# Side-chain swaps in a nanobody designed against a bacterial monooxygenase

The target is a bacterial antibiotic biosynthesis monooxygenase.

Target sequence: MAGKVYVLASFKPADGKKDEVEAVLRGMCAPTRNEPGNEIYDLHAKTAGSDDGDSFHLFERYVDAAALDAHRETDHYKNYRATIMDLLAEPIHVVVMEGVDVAG

Starting nanobody (VHH) sequence: ELQLVESGGGLVQAGGSLTVSCAASGRTSYIIYMGWSRQAPGKERELVAGISNDGDIYYADTVKGRFTISRDNAKNTLYLQMNSLKPEDTAMYYCAAKTDPNNTERFDYWGQGTQVTVSG

A model of the two together, with the target as the first chain:
């Protein structure tokens, strides 16, 4: 079954870089949502009440694995990866997933 | 209102080639991306290929290397060049467009479809 592909990506800004990380990630939202194979690209920020620092999280959905591959070939993807890595305290944490029991 | 009209479907032998076209008219400036979906009898509709305003392209793995999507913006026409056709490519081919970035549906406008039949 050529099922939908889901991605969770998590970003920890380096000290003093929160706003710069947010700006890079916001810049990805519209171009990614304009990809024919992207279905969801939602940016979240961790809420207050955690002592482990700031983080941002993307929830993504693509029509299939070929669409995720196409996403990684776009100019906006390449530019964001080239820019964001110097702004983070650690590498991007990426989990690629398939649906098990998805309502929507 | 955006309107999409397909043409170019027909009967073709296995191994052959065919181009389908989609003429877009009306509110074409709002198009974010266009694509081709197909539906064979008894199967779910499948996104075959898509192209965004920025030139970002998607192909399903089942057609990659054989099909080429392109768009002529001056004519507001979307094309799908289909080479090395197989009987499995037999389907109704629908042109579709996305104009509302906040709609959860992949496409919010659809053509009536054009039939492609690959004999074998």
């Amino acid at each position: 079954m050529a099922g939908k592909v889901y991605v969770l990506a998590s970003f920890k800004p380096a000290d003093g870089k929160k706003d710069e990380v947010e700006a890079v990630l916001r810049g990805m939202c519209a171009p990614t949502r304009n990809e024919p194979g992207n279905e969801i690209y939602d940016l979240h920020a961790k809420t207050a009440g955690s002592d482990d620092g700031d983080s941002f999280h993307l929830f993504e959905r693509y029509v299939d694995a070929a669409a995720l591959d196409a996403h990684r070939e776009t100019d906006h993807y390449k530019n964001y990866r080239a820019t964001i890595m110097d702004l983070l305290a650690e590498p991007i944490h990426v989990v690629v997933m398939e649906g098990v029991d998805v309502a929507g | 209102e955006l309107q999409l009209v397909e043409s170019g479907g027909g009967l073709v032998q296995a191994g052959g080639s065919l181009t389908v076209s989609c003429a877009a008219s009306g509110r074409t400036s709002y198009i974010i991306y266009m694509g081709w979906s197909r539906q064979a009898p008894g199967k779910e509709r499948e996104l075959v290929a898509g192209i965004s305003n920025d030139g970002d392209i998607y192909y399903a793995d089942t057609v990659k290397g054989r099909f080429t999507i392109s768009r002529d913006n001056a004519k507001n026409t979307l094309y799908l060049q289909m080479n090395s056709l197989k009987p499995e490519d037999t389907a109704m081919y629908y042109c579709a467009a996305k104009t509302d970035p906040n709609n959860t549906e992949r496409f919010d406008y659809w053509g009536q479809g054009t039939q492609v039949t690959v004999s074998g």

The site comprises the target's E35–N38 loop, loop residues V63, D64 and T74, helical residues A30, R33, N34, A66, A67, A70 and H76, and strand residues E39, I40 and R61. Numbering is sequential along each chain and follows no antibody scheme. All structures and binding effects described here are computed, not measured.

Each mutant is made from the running best, initially the starting nanobody, and compared with it. Swaps are carried forward only where stated.

## 1. S52T

Binder S52, in CDR2, lightly brushes target N34 and P36. With threonine here, the nanobody is expected to be a much weaker binder. The model cannot place the mutant reliably, so its contacts are unknown. Threonine keeps the hydroxyl and adds only a methyl group, which suggests that space is tight.

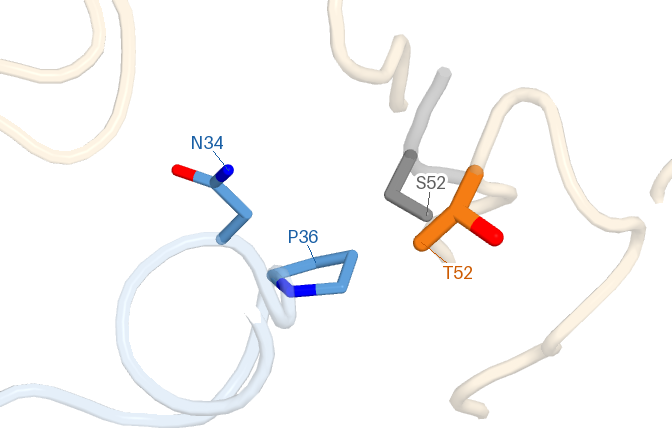
The S52T swap, with the old side chain in gray, the new one in orange and target N34 and P36 in blue. In every panel, a dashed line is a polar contact in that particular model; the text follows the consensus of the predictions, so the two can differ.

## 2. R106G

In CDR3, binder R106 forms a salt bridge with target E39, rests against V63 and lies near the similarly charged K4. Glycine is strongly disfavored by the calculation. No dependable binding geometry emerges. The cost could come from removing the side chain, from making CDR3 more flexible at this point, or from both.

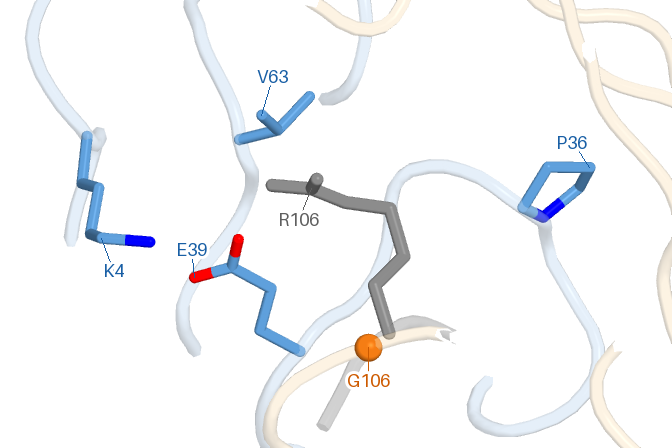
R106G laid onto the earlier design's pose, with target K4, P36, E39 and V63.

## 3. Y58S

Binder Y58, in CDR2, lies against target V63, D64, A66 and A67 and hydrogen-bonds to D64. The serine mutant scores far below the running best. Its position on the target is uncertain. Serine also carries a hydroxyl, but is probably too short to cover this largely nonpolar patch or reach D64.

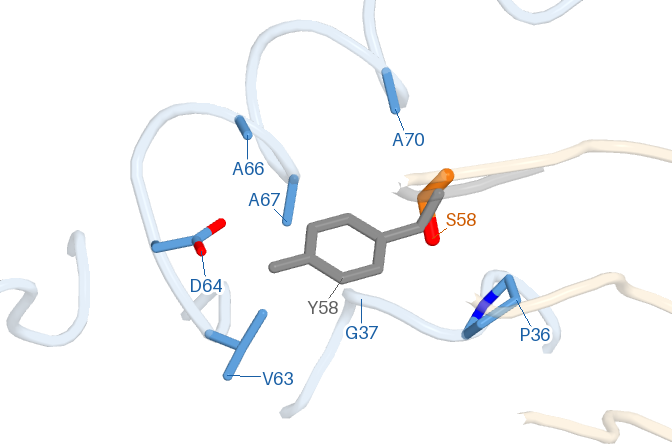
Y58S laid onto the earlier design's pose, with target residues including V63, D64, A66 and A67.

## 4. Y33R

The CDR1 residue Y33 contacts target N34, E35 and P36. When it becomes arginine, the modelled interaction gets weaker. The new arginine hydrogen-bonds to the backbone of target R33 and E35, and binder Y58 gains contact with target P36. These bonds may not repay the cost of fitting a long, charged side chain against the loop and stripping away its water.

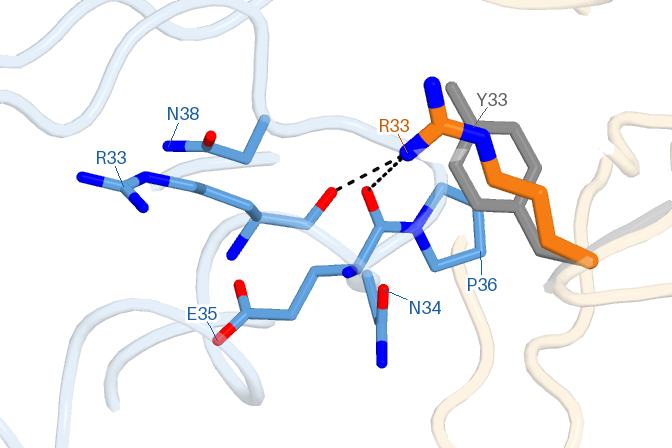
Y33R beside target R33, N34, E35, P36 and N38.

## 5. I32N+I51L

Binder I32, in CDR1, rests on target N34, while I51, in CDR2, only grazes target P36. The double mutant is much less likely to bind, by the model. It has no reliable docked arrangement. Asparagine may spoil a nonpolar contact, or leucine's different branching may disturb CDR2, but the two effects cannot be separated.

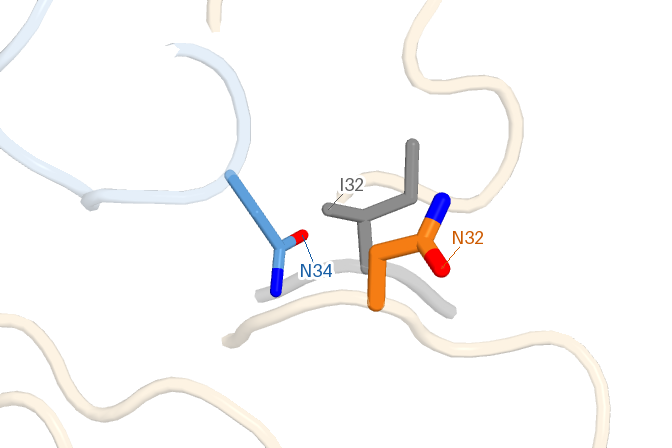
The I32N swap beside target N34.

## 6. D56I

Binder D56, in CDR2, sits against target T74. Isoleucine at this position is disfavored by the calculation. The resulting complex is too uncertain for contacts to be assigned. A branched, nonpolar side chain may be a poor substitute for a carboxylate beside the polar target residues T74 and H76.

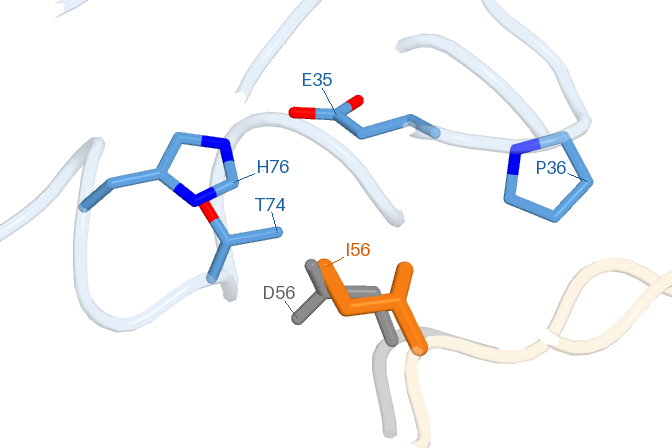
D56I with target E35, P36, T74 and H76.

## 7. Y33A

Alanine replaces binder Y33, whose side chain meets target N34, E35 and P36. This mutant is expected to be a stronger binder and becomes the running best.

A33 only skims target N34, but contacts shift elsewhere. Binder K98, in CDR3, now hydrogen-bonds to the backbone of target E35 and lies against P36, and framework residue L47 meets target V63. Binder R106 moves away from target K4 and loses its E39 salt bridge and V63 contact, so those contacts are dispensable in this setting. Taken with the arginine result, this suggests that a small residue at position 33 lets other side chains reach the target.

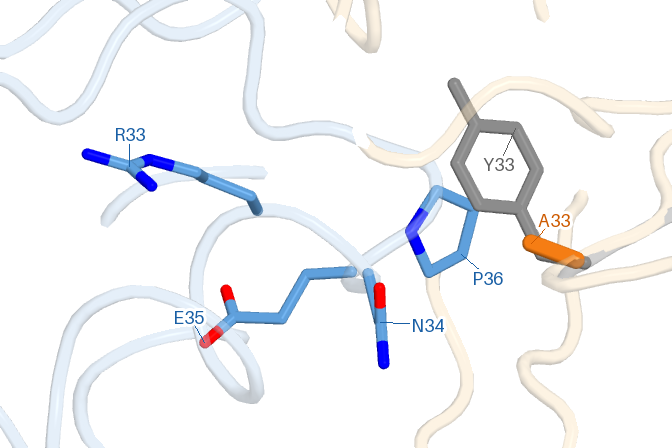
Y33A beside target R33, N34, E35 and P36.

## 8. D56N

Binder D56, still touching target T74, is swapped for its neutral amide counterpart. The mutant scores below the running best. N56 keeps the T74 contact, so the contacts do not explain the difference. Since both asparagine and isoleucine fall short, the negative charge may matter here.

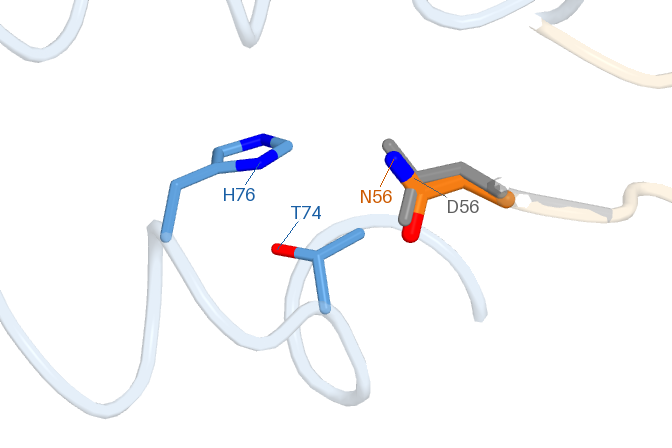
D56N next to target T74 and H76.

## 9. Y59R

Binder Y59, in CDR2, makes only marginal contact with target A66. With arginine, the modelled interaction is essentially unchanged, and the swap is not kept. R59 touches A66 just as lightly, consistent with a peripheral position where neither side chain contributes much.

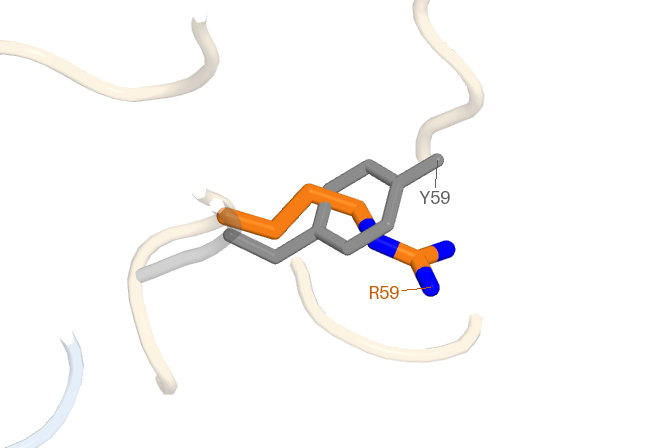
Y59R, with no target residue close enough to be drawn.

## 10. Y30S+N102Y

Neither binder Y30, in CDR1, nor N102, in CDR3, has a persistent contact with the target. The pair of swaps is favored by the calculation, and both join Y33A in the running best. S30 and Y102 also lack steady contacts in this mutant, leaving the gain unexplained. An effect on loop shape is possible, and neither swap can be credited alone.

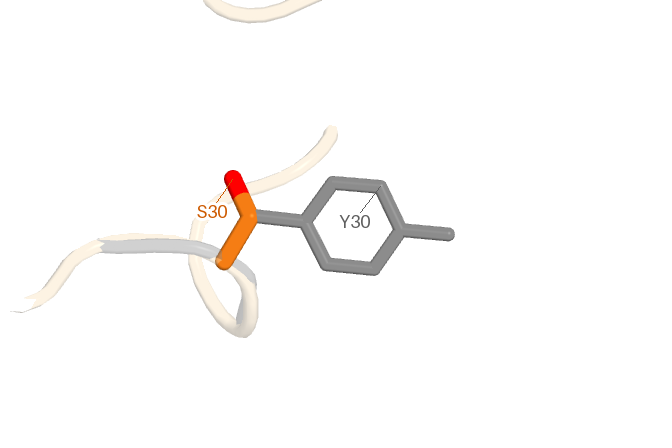
Y30S, with no target residue near enough to be shown.

## 11. S52D+F107G

Binder S52 grazes target N34 and P36, and F107, in CDR3, presses against the same proline. With both swapped, the modelled interaction gets much weaker. The model settles on no trustworthy complex. Aspartate may force extra bulk and charge into a small space, while glycine removes a ring that suits proline's nonpolar surface. Either change could be responsible.

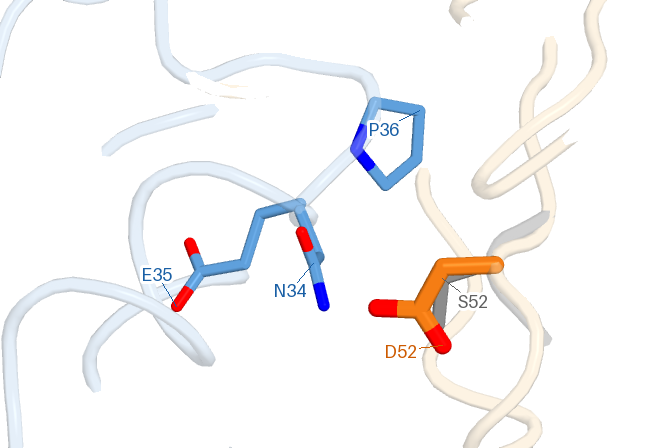
S52D beside target N34, E35 and P36.

## 12. Y58F

This swap removes only the hydroxyl of binder Y58, the residue that covers target V63, D64, A66 and A67 and hydrogen-bonds to D64. The mutant scores far below the running best. Phenylalanine touches the same residues but makes no hydrogen bond. The bond to D64 therefore appears to be a major part of tyrosine's contribution, and the ring alone seems insufficient.

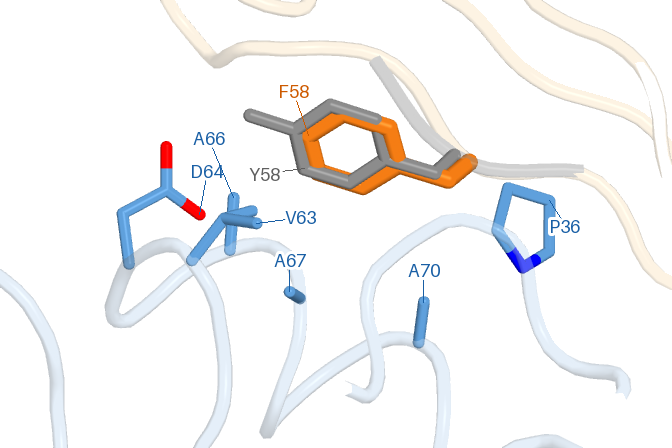
Y58F against target P36, V63, D64, A66, A67 and A70.

## 13. E105G

Binder E105, in CDR3, forms a salt bridge with target R61 and also lies against target E39. The glycine mutant is more likely to bind, by the model, and becomes the running best.

G105 only brushes target R33, N38 and E39. Binder P101 gains contact with target A30, and binder R106 settles against E39, although near the positive R61. Binder T104 loses its contact with target R33. Removing a carboxylate beside E39 may relieve repulsion, and glycine may let CDR3 fit more closely, apparently outweighing the lost salt bridge.

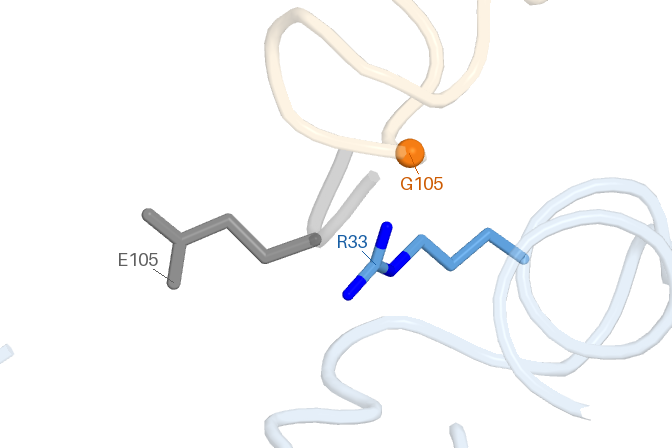
E105G near target R33, with the old binder laid onto the new pose.

## 14. Y58L

Leucine takes the place of binder Y58, which bonds to target D64 and contacts V63, A66 and A67. The result is expected to be a much weaker binder. L58 rests on target P36, A66 and A67 but no longer engages V63 or D64. As with phenylalanine, nonpolar contact seems unable to make up for the missing hydrogen bond.

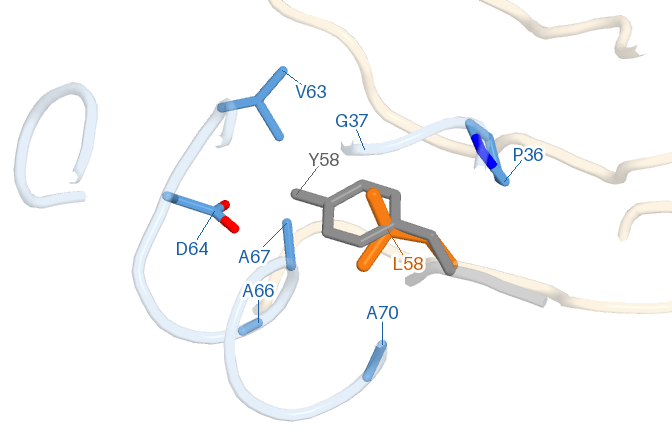
Y58L with target residues including P36, V63, D64, A66 and A67.

## 15. S52E

Binder S52, in glancing contact with target N34 and P36, becomes glutamate. The calculation strongly disfavors this mutant. No reliable placement is found. Threonine, aspartate and glutamate are all larger than serine, so crowding would fit every result here, although aspartate is not tested alone. Repulsion from target E35 could add to the cost of the acidic residues.

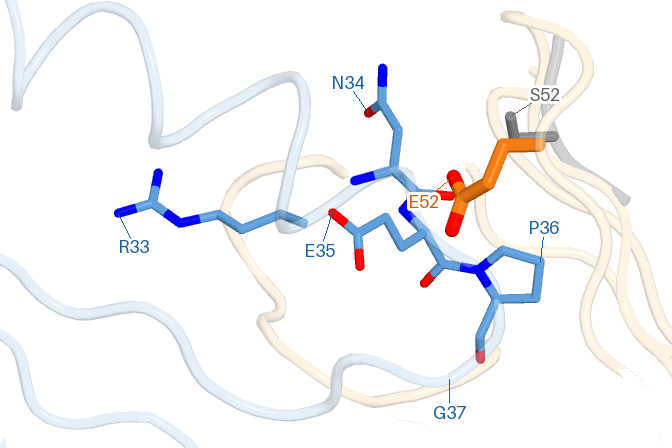
S52E laid onto the earlier design's pose, with target R33 through G37.

## 16. Y58S

Serine again replaces binder Y58 on the target patch of V63, D64, A66 and A67, now in a nanobody carrying Y30S+Y33A+N102Y+E105G. By the model, this mutant is far less likely to bind. S58 merely skims target P36 and A67. In CDR3, P101 loses target A30 and R106 no longer rests against target E39, suggesting that Y58 helps orient the whole binder.

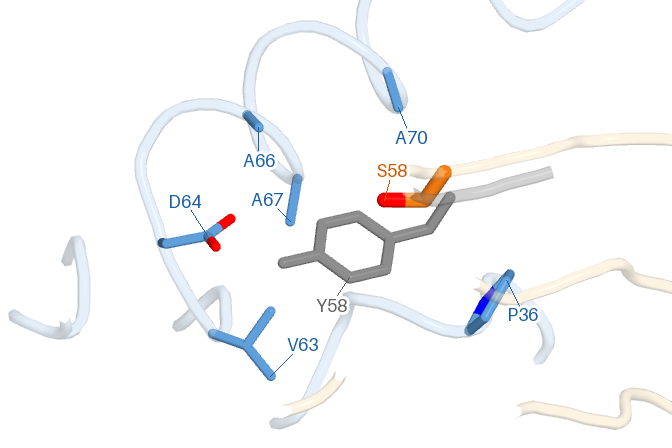
Y58S with target P36, V63, D64, A66, A67 and A70.

## 17. F107L

Binder F107 lies against target P36. With leucine in its place, the modelled interaction gets weaker. L107 has no lasting target contact, binder P101 loses target A30, and binder R106 comes near the like charge of target K4. Aromatic rings pair well with proline, and the shorter leucine probably cannot supply the same reach or flat surface.

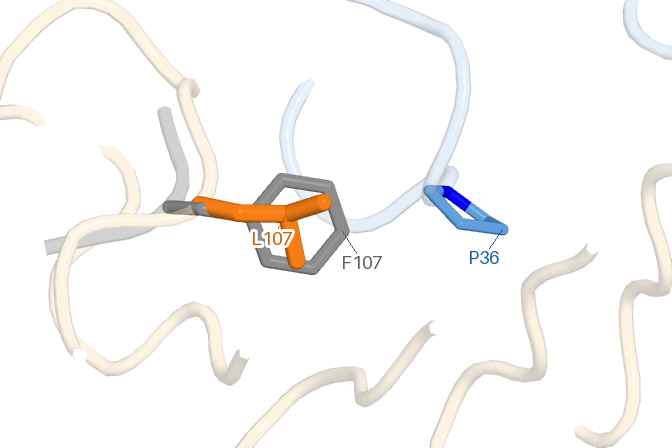
F107L beside target P36.

## 18. Y58V+P101Q

Binder Y58 spans target V63, D64, A66 and A67, while P101, in CDR3, contacts the target helix at A30 and R33. The double mutant scores far below the running best.

V58 meets target P36 and A67 without bonding to D64, and Q101 makes no steady contact. Binder D56 and R106 also stop resting against target T74 and E39, respectively. Other swaps at position 58 suggest that losing tyrosine could suffice, so the effect of P101Q is unresolved.

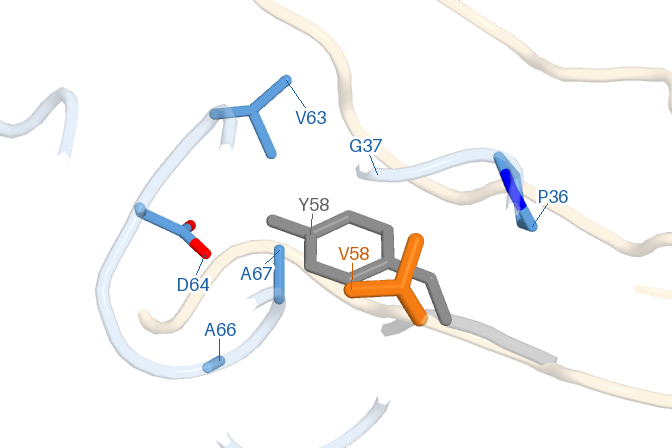
Y58V with target P36, G37, V63, D64, A66 and A67.

## 19. K98H+R106K

Binder K98 hydrogen-bonds to the backbone of target R33, E35 and N38 and lies along P36. Binder R106 contacts target E39 and bonds to its backbone, close to R61. Together, the swaps are heavily disfavored by the calculation.

H98 only grazes target R33, and K106 has no persistent contact. Binder P101 and F107 lose target A30 and P36, respectively. Histidine probably lacks lysine's reach and steady charge, while lysine lacks arginine's broad hydrogen-bonding group. Their shares of the loss are unknown.

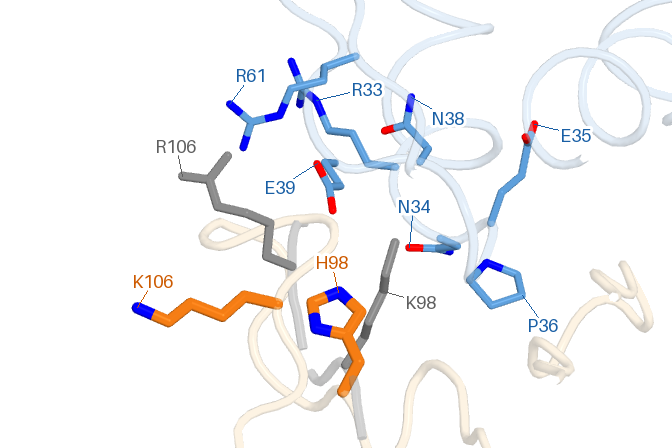
K98H+R106K with target residues including R33, E35, P36, N38, E39 and R61.

## The best design and what the target wants

The best design overall is mutant 13, which carries Y30S+Y33A+N102Y+E105G. It is expected to be a much stronger binder than the start, and its interface is predicted with confidence.

Final sequence: ELQLVESGGGLVQAGGSLTVSCAASGRTSSIIAMGWSRQAPGKERELVAGISNDGDIYYADTVKGRFTISRDNAKNTLYLQMNSLKPEDTAMYYCAAKTDPYNTGRFDYWGQGTQVTVSG

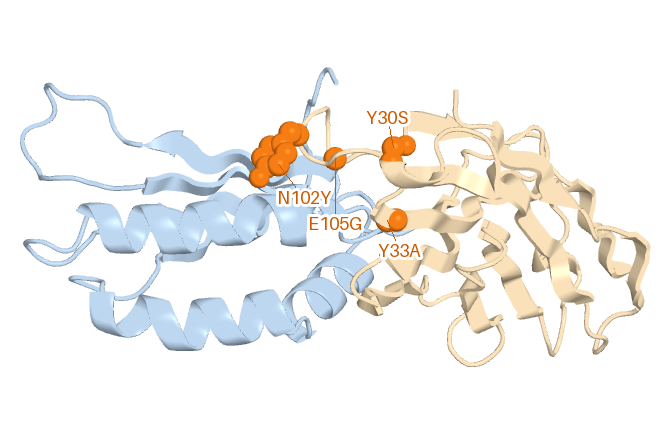
The final complex, with the target in pale blue, the binder in pale orange and side chains that differ from the start as orange spheres.

The predictions most clearly favor tyrosine at binder position 58, where it covers target V63, A66 and A67 and hydrogen-bonds to D64. Around the target's P36 loop, they favor an aromatic ring at 107 against the proline, with K98 and R106 offering long, positive side chains that bond to the target backbone. The evidence for K98 comes from its contacts and a paired swap.

Small residues are preferred nearby in the binder: alanine at 33, serine at 52 and glycine at 105. Aspartate is favored at 56, beside target T74. The modelled interface is completed by binder I32 on target N34, L47 on V63, P101 on A30 and R33, and Y102 on A30, though no mutant isolates their contributions.

The calculations argue against replacing Y58, even with phenylalanine, and against bulk at 33 or 52, a neutral residue at 56, glutamate at 105, glycine at 106 and loss of the ring at 107. Overall, they favor a few well-matched side chains whose neighbors are small enough to let them reach the target.